# How a three-helix minibinder meets a peroxiredoxin surface

The target is a peroxiredoxin from Candidatus Midichloriaceae; the sequence shown may be one domain of it.

Target sequence: MNQKNEQLKIGDKAPTFESESTKGKISLTDYKDKYLVLYFYPKDATPGCTIQANEFVELYDKFQEIDTEVIGISRDSMTSHHNFCKKENIVFPLISDTDGKLCESYKVLQEKVNFGKRYVGIVRSTFIVGKDQTIHKTWYDVKASGHALNVLYAVEALKEMDEIMDE

Starting binder, 68 residues: NERRAEFREIMQPFRAIIKELKGSGVSKKELREVARELLRPVFDFLDEAEEEESEEEEEEEEEEEEAD

The two are predicted to dock like this:
């Protein structure tokens, strides 16, 4: 009932993690010299999640040009992630959060109903974490199509302000 | 690419404001706080565009979960 009041906000400390991914074990502190995009999606190899991954893949070179890493997170197994990466040519890390602890810390879990069954699922959400390991932008409950480009523009805005301030 | 041009146009006045405040001698911490507030309309613009595009996808996402 009160889960929306607990959502992360701009300025909050980014919850830490040390998690298994398709690129090995990774942690939040591995990215302290970059902006970090963390996108949480419900399930590998489904239509919306495939669209989202493909759009991030298409834009990945642009993210790299502005010193930004992209990481996808779902509760699928590592085997599922490796298959998804192979099929969709995903070159950035996917974290396998099977116990849901990373998802829980970012407040992206919600009770859902599918075919009359209740279950806990990921609400499609994205976060920009700054070099100071704080949250710089949040999106809760987003749609996949067009989202990756909006994330890119948001990082570009953040980097442009940083550059002006550091001159 | 049309969205990129709109994005740049939205950003232009905020760049000018930040440069002016930097020259006025405000602290770096204060400048970061102002920048955060000035980016809010930019983020709102991006969020509004996303909502308009997402109506059709919302139906696909429900089908996606049913496929499980």
């Amino acid at each position: 009932m009160n889960q929306k009041n607990e959502q992360l906000k701009i300025g909050d400390k980014a919850p830490t993690f040390e998690s298994e991914s398709t690129k090995g074990k990774i942690s939040l502190t591995d990215y302290k010299d970059k902006y970090l995009v963390l996108y949480f999606y419900p399930k590998d190899a489904t239509p919306g999640c495939t669209i989202q991954a493909n759009e991030f893949v298409e834009l990945y070179d642009k993210f790299q040009e502005i010193d930004t890493e992209v990481i996808g997170i779902s509760r699928d197994s590592m085997t599922s992630h490796h298959n998804f990466c192979k099929k969709e040519n995903i070159v950035f890390p996917l974290i396998s959060d099977t116990d849901g602890k990373l998802c829980e810390s970012y407040k992206v879990l919600q009770e859902k109903v599918n075919f009359g069954k209740r279950y806990v699922g990921i609400v499609r959400s994205t976060f920009i974490v700054g070099k100071d390991q704080t949250i710089h932008k949040t999106w809760y409950d987003v749609k996949a199509s067009g989202h990756a480009l909006n994330v890119l523009y948001a990082v570009e805005a953040l980097k442009e302000m940083d550059e002006i301030m550091d001159e | 690419n049309e969205r990129r041009a709109e994005f740049r146009e939205i950003m232009q006045p905020f760049r000018a404001i930040i440069k002016e405040l930097k020259g006025s001698g405000v602290s770096k911490k204060e400048l970061r706080e102002v920048a955060r507030e000035l980016l809010r309309p930019v983020f709102d613009f991006l969020d509004e565009a996303e909502e308009e595009e997402s109506e059709e996808e919302e139906e696909e996402e429900e089908e996606e979960e049913e496929a499980d």

Every structure here is a computed model, and every verdict on binding was computed from those models too; nothing was measured in the lab.

## Helix 3 and the loop before it

The first mutant was E60F, in the binder's helix 3. Its binding outlook was likely neutral, so the starting design stayed the current lead. Glu60 had only grazed the target's Ile51, and Phe60 found no lasting contact. An aromatic ring probably adds little where there is no target surface for it to cover.

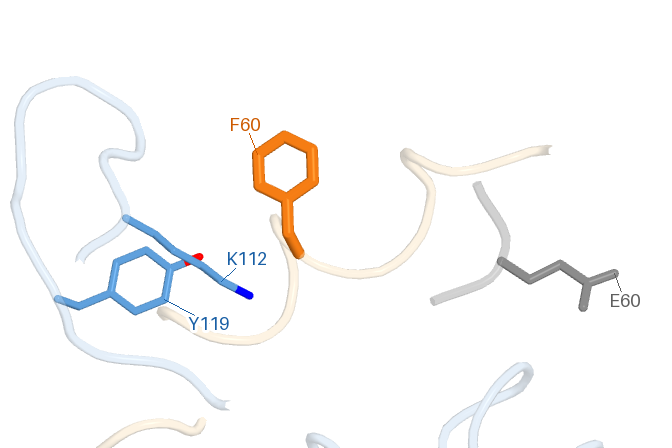
E60F, with the old binder laid onto the new pose: old side chain gray, new one orange, target residues Lys112 and Tyr119 blue. Only one of the repeated predictions is pictured each time, with dashes for its possible hydrogen bonds; the text goes by what most predictions agree on, which may be fewer bonds.

Next came E65M, also in helix 3. With this edit in the binder, predicted affinity for the target held, and the lead did not change. Glu65 had formed a salt bridge with the target's Lys112; Met65 packed against the target's Tyr119 instead. One plausible reading is that the new hydrophobic contact made up for the lost charge pair.

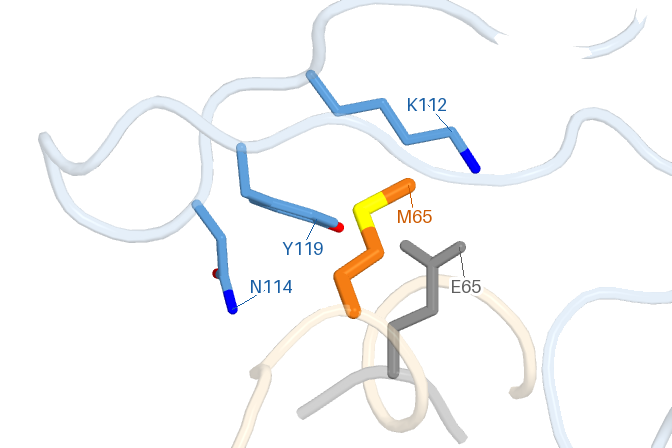
E65M, with target residues Lys112, Asn114 and Tyr119.

E58W changed the loop leading into helix 3. The affinity annotation was no predicted departure from the current lead, which was kept. Glu58 had packed on the target's Lys143, a sensible partner for an acid. Trp58 lost that contact and only brushed the target's Asp141, so its large ring was probably left with little to bury against.

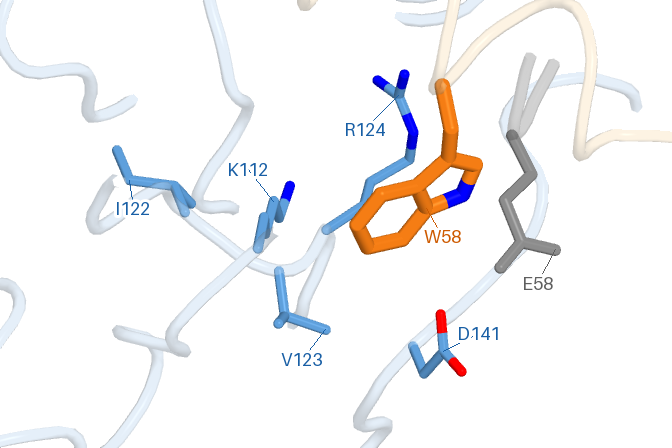
E58W, with the old binder laid onto the new pose and target residues Lys112, Ile122, Val123, Arg124 and Asp141.

## The start of helix 1 and the end of helix 2

R3I sat at the start of the binder's helix 1. Introducing it was predicted to improve binding by a large margin, and this mutant became the current lead. Arg3 had hydrogen-bonded to the target's Asn150. Ile3 gave that up and packed on the target's Tyr153. A greasy side chain against an aromatic ring is a natural match, and that is the likeliest local reason for the gain. Contacts elsewhere also changed: binder Glu50, for one, picked up a hydrogen bond to the target's Trp139.

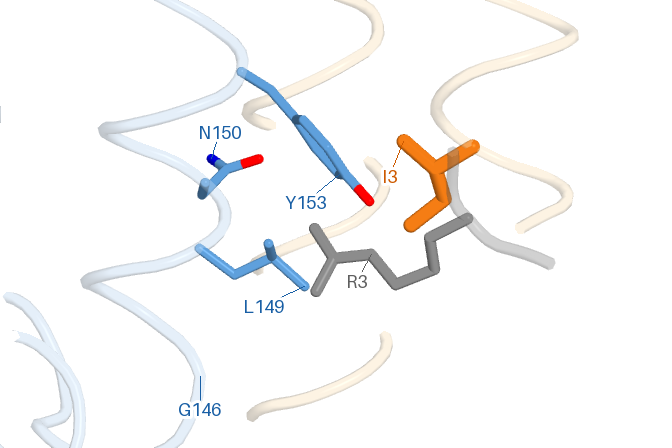
R3I, with target residues Gly146, Leu149, Asn150 and Tyr153.

E50F/E62S paired an edit near the end of helix 2 with one in helix 3. Once both were in, the binder became, by prediction, a much tighter one, and the pair was carried forward as the current lead. Glu50 had hydrogen-bonded to the target's Trp139, His147 and Asn150. Phe50 dropped those bonds and packed across Gly146, Leu149, Asn150 and Tyr153. Position 62 had no steady target contact before or after.

The contacts point to Phe50, whose hydrophobic ring suits a patch containing Leu149 and Tyr153. Still, the two edits came together and the pose shifted, so the credit can't be cleanly assigned.

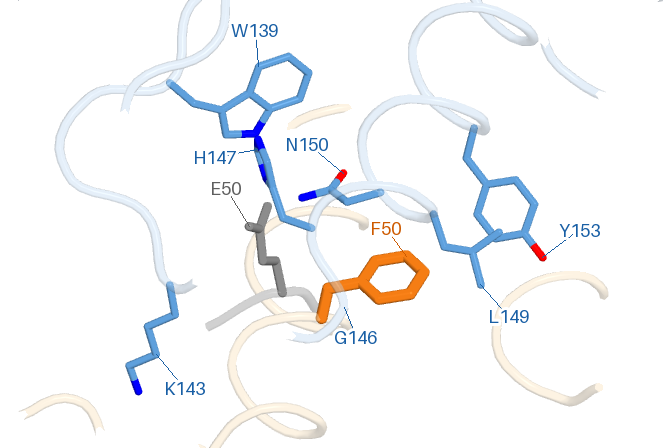
E50F, with target residues Trp139, Lys143, Gly146, His147, Leu149, Asn150 and Tyr153.

## Helix 3 again, and the faces of helices 1 and 2

E64S, in helix 3, probably made no difference to binding, according to the prediction, and the lead stayed put. Neither Glu64 nor Ser64 had a steady contact with the target in these models, so a small effect is what you'd expect.

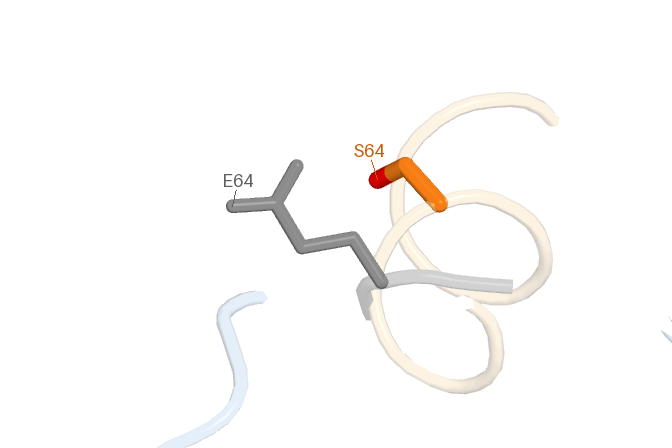
E64S, with no target residue close enough to be drawn.

R32Y/E64Y joined a helix 2 edit to another at position 64. The binding outlook was likely negative, and the mutant was dropped. Tyr32 packed on the target's Met165 just as Arg32 had, and Tyr64 touched nothing steadily. The listed contacts don't explain the decline. Since E64S had been neutral, R32Y is the natural suspect, but it was never tried alone.

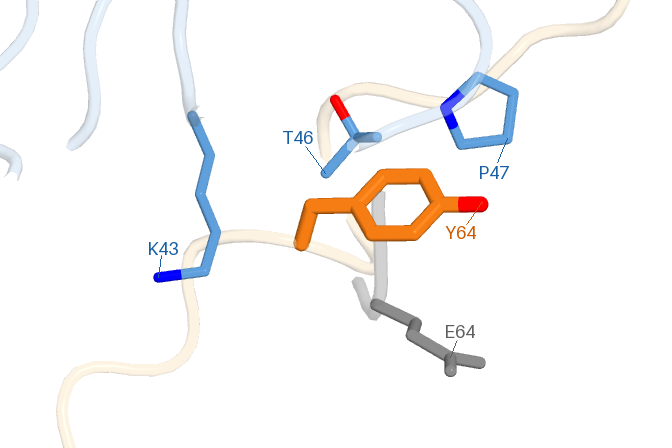
E64Y, with the old binder laid onto the new pose and target residues Lys43, Thr46 and Pro47.

F50N went back to the end of helix 2. With Asn there, predicted affinity for the target fell, so Phe50 stayed in the lead. Asn50 kept packing on the target's Asn150 but lost Gly146, Leu149 and Tyr153. A short polar side chain is probably a poor substitute for an aromatic ring on this patch. The pose also shifted, and binder Arg8 lost its salt bridge with the target's Glu160, so the ring may not be the whole story.

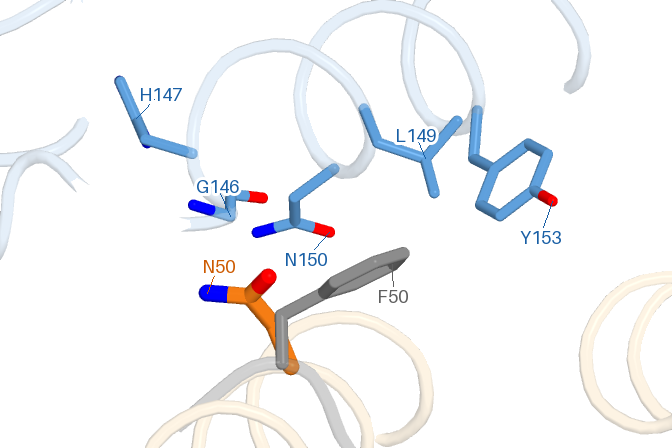
F50N, with target residues Gly146, His147, Leu149, Asn150 and Tyr153.

K28N lay in helix 2, at the edge of the interface. Its affinity annotation was no predicted departure from the current lead, which was retained. Lys28 had made only slight contact with the target's Met165 and Asp166, and Asn28 made none that lasted. There was probably little binding at this position to lose.

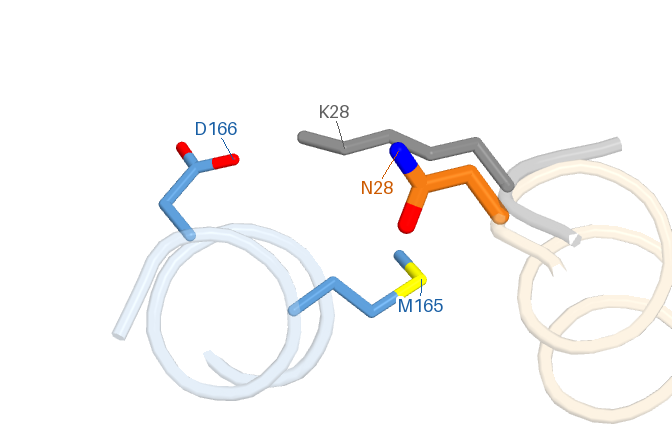
K28N, with target residues Met165 and Asp166.

R4Q/K19F placed two edits along helix 1. Introducing them was predicted to weaken binding, and the lead was left alone. Gln4 still packed on the target's Tyr153 but lost Arg4's salt bridge with the target's Glu156, which a neutral side chain cannot form. Phe19 packed on the target's Ile164, as Lys19 had. The missing charge pair may have contributed, though the pairing leaves the blame unsettled.

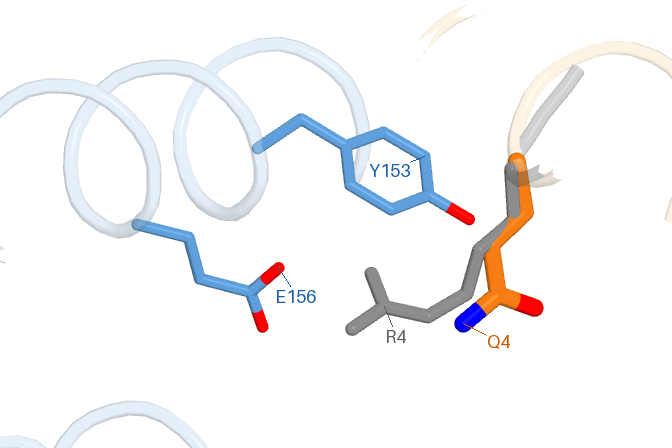
R4Q, with target residues Tyr153 and Glu156.

E66V returned to helix 3. Once it was in, the binder was predicted to be neither tighter nor weaker, and the current lead remained. Neither Glu66 nor Val66 had a steady target contact, so swapping an acid for a small hydrophobic side chain probably had nothing nearby to act on.

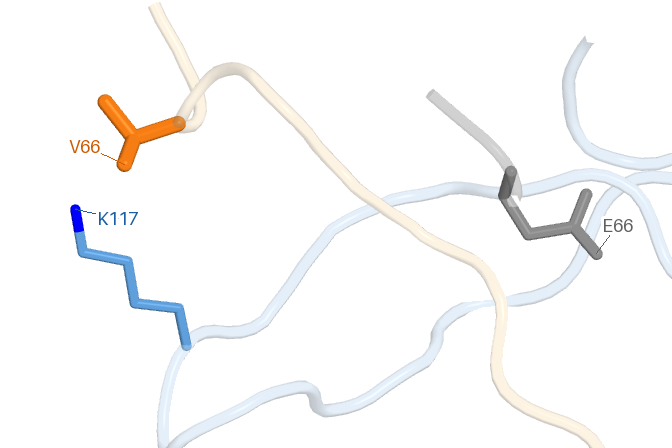
E66V, with the old binder laid onto the new pose and target residue Lys117.

## Position 7 and the middle of helix 2

F7M, on the target-facing side of helix 1, probably improved binding. The predicted gain was plain, and the mutant became the current lead. Phe7 had packed on the target's Tyr153 and Ala157; Met7 kept Tyr153 and let go of Ala157.

That local change alone doesn't account for a gain. Met is hydrophobic but more flexible than Phe, which may have let the helix settle better. Elsewhere, binder Phe14 gained packing on the target's Met161, and binder Arg15 a salt bridge with Glu167.

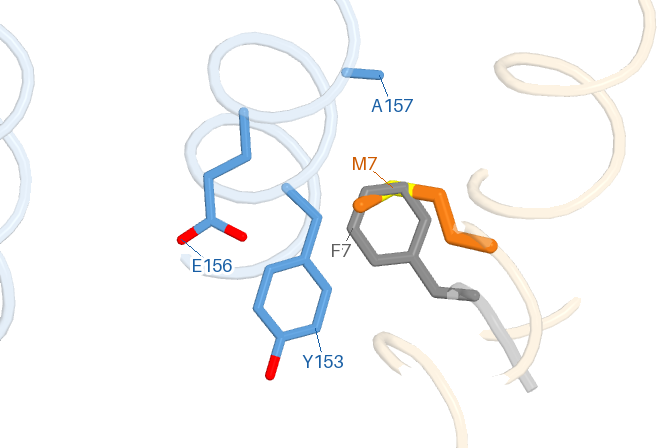
F7M, with target residues Tyr153, Glu156 and Ala157.

A35G/L46H altered two positions on helix 2. The binding outlook was likely negative, and neither edit was kept. Ala35 had packed on the target's Met161 and Met165, while Gly35 barely reached them. Leu46 had packed on Tyr153 and Ala154, while His46 held only Tyr153. Both edits trimmed hydrophobic contact, a likely reason for the drop, but the pose moved and their effects can't be separated.

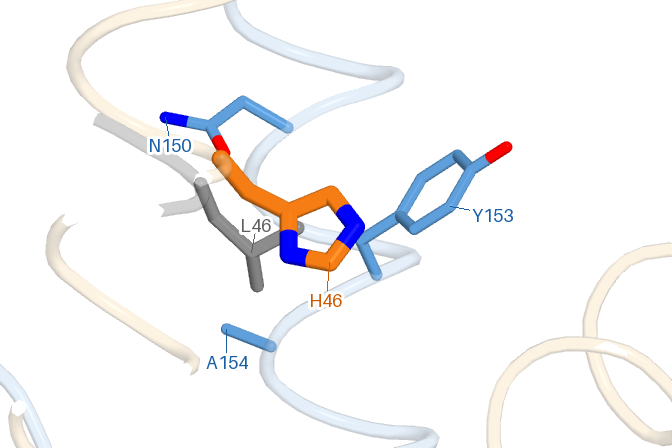
L46H, with target residues Asn150, Tyr153 and Ala154.

## The loop, helix 3 and the charged edges

E58M revisited the loop before helix 3. With Met in place, predicted affinity for the target held, and the lead stayed as it was. Glu58's packing on the target's Lys143 disappeared, but neighboring binder Glu57 packed there instead. That replacement may have softened the loss.

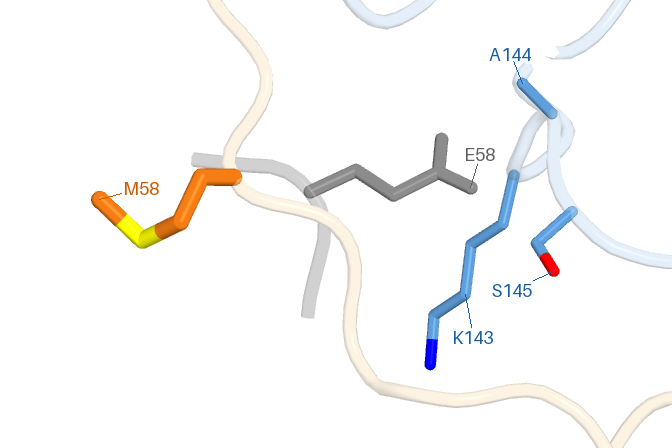
E58M, with target residues Lys143, Ala144 and Ser145.

E61G removed a helix 3 side chain. The affinity annotation was again no predicted departure from the current lead, so Glu61 was kept. Glu61 had packed on and formed a salt bridge with the target's Arg124; Gly61 had no steady contact. On paper that is a real loss, so this charge pair probably contributes little to predicted binding.

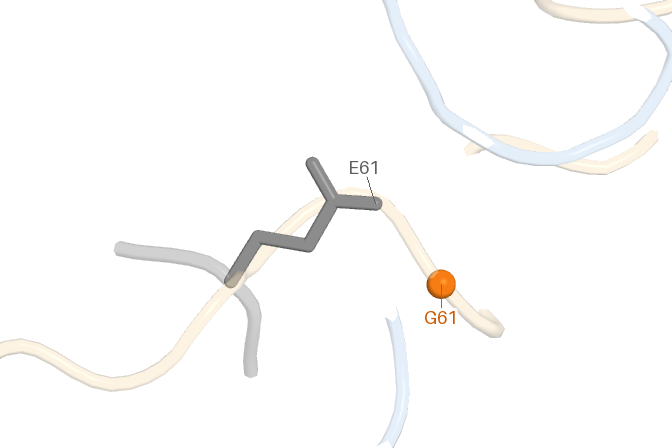
E61G, with the old binder laid onto the new pose and no target residue close enough to be drawn.

R4Y tested the start of helix 1 with a different side chain. Introducing it was predicted to leave binding about the same, and Arg4 remained in the lead. Tyr4 lost the salt bridge with the target's Glu156 but hydrogen-bonded to that residue and packed on it, while still packing on Tyr153. Those contacts may have compensated for the lost charge pair.

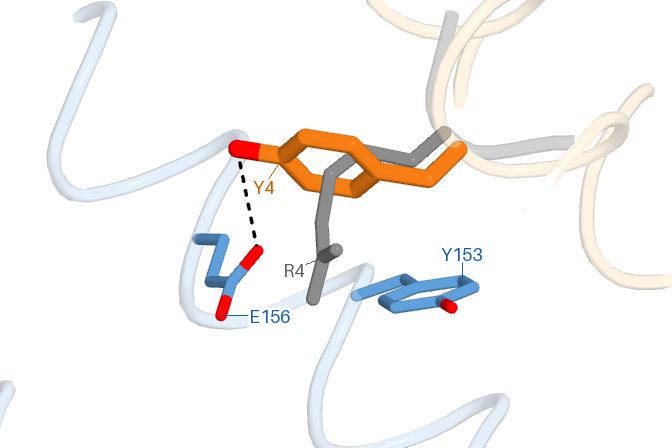
R4Y, with target residues Tyr153 and Glu156.

E60A was another helix 3 edit. Once it was introduced, the binder was predicted to be neither tighter nor weaker, and the lead held. Glu60 had barely met the target's Pro47 and Gly48, and Ala60 had no steady contact, so little was given up.

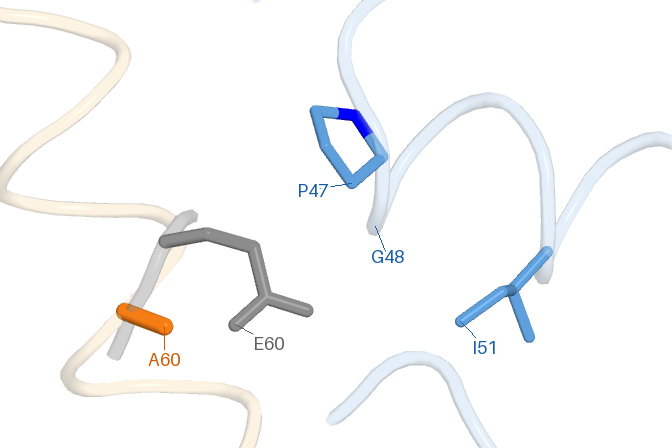
E60A, with target residues Pro47, Gly48 and Ile51.

E64L probably made no difference to binding either, by the same kind of prediction, and was not carried forward. Leu64, like Glu64, found no steady partner on the target. A hydrophobic side chain likely needs a surface to cover, and none was in reach.

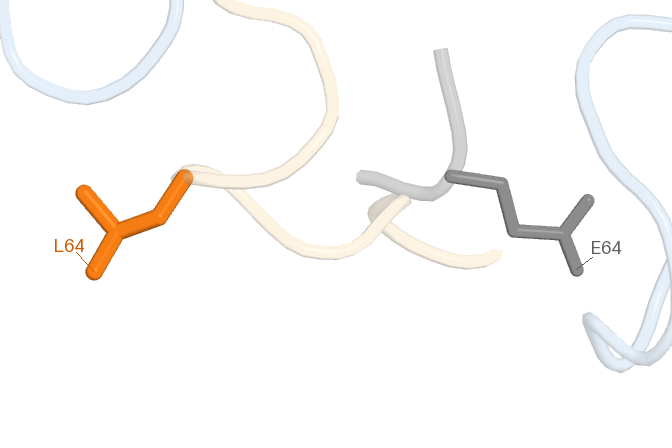
E64L, with the old binder laid onto the new pose and no target residue close enough to be drawn.

R15E/K22R changed two charged positions on helix 1. The binding outlook was likely neutral, and the current lead was kept. Glu15 lost Arg15's salt bridges with the target's Glu160 and Glu167, and put like charge near Glu167. Arg22 kept a side-chain hydrogen bond to the backbone of Met165 but lost the one to Glu167. These local losses would suggest a penalty; new contacts from helix 3, including a salt bridge from binder Glu65 to Lys112, may have offset them.

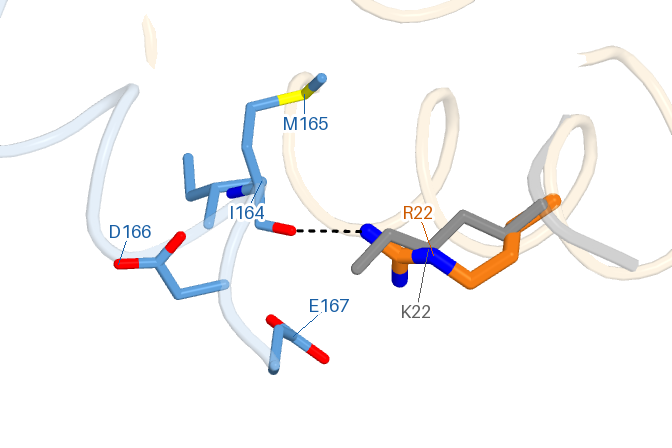
K22R, with target residues Ile164, Met165, Asp166 and Glu167.

The overall best was therefore the starting design plus R3I, E50F/E62S and F7M, predicted to bind far better than the start.

Final binder: NEIRAEMREIMQPFRAIIKELKGSGVSKKELREVARELLRPVFDFLDEAFEEESEEEEEEESEEEEAD

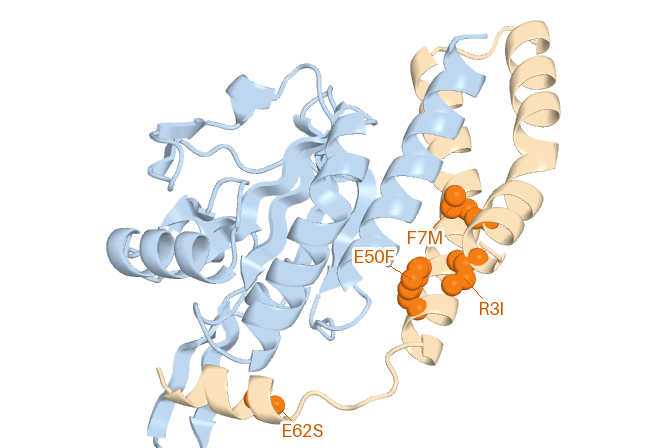
The whole final complex, with the target pale blue, the binder pale orange, and the side chains that differ from the start shown as orange spheres.

## What this target wants from a binder

The predictions favor a hydrophobic seam built around the target's Tyr153. Binder positions 3, 7, 46 and 50 all pack there. They favor Ile over Arg at 3, Met over Phe at 7, and Phe over Asn at 50. Phe50 also arrived with a large predicted gain over Glu, though E62S came with it. Keeping Leu46 and Ala35 looks sensible, the latter against Met161 and Met165, but those two were only tested together.

Around that seam, charge can help without being decisive. Position 4 seems to want a side chain that can engage Glu156 as well as Tyr153: Arg and Tyr scored alike, while Gln did worse alongside K19F. Arg15 and Lys22 make reasonable contacts with the acidic end of the target's helix, yet changing both together cost nothing in the prediction.

Helix 3 and its loop look forgiving. Single edits at 58, 60, 61, 64, 65 and 66 were all predicted neutral, even when a salt bridge disappeared. So the predictions favor putting effort into the helix 1 and helix 2 seam, and avoiding polar replacements at position 50. Be wary of R32Y too, though its effect was never separated from E64Y.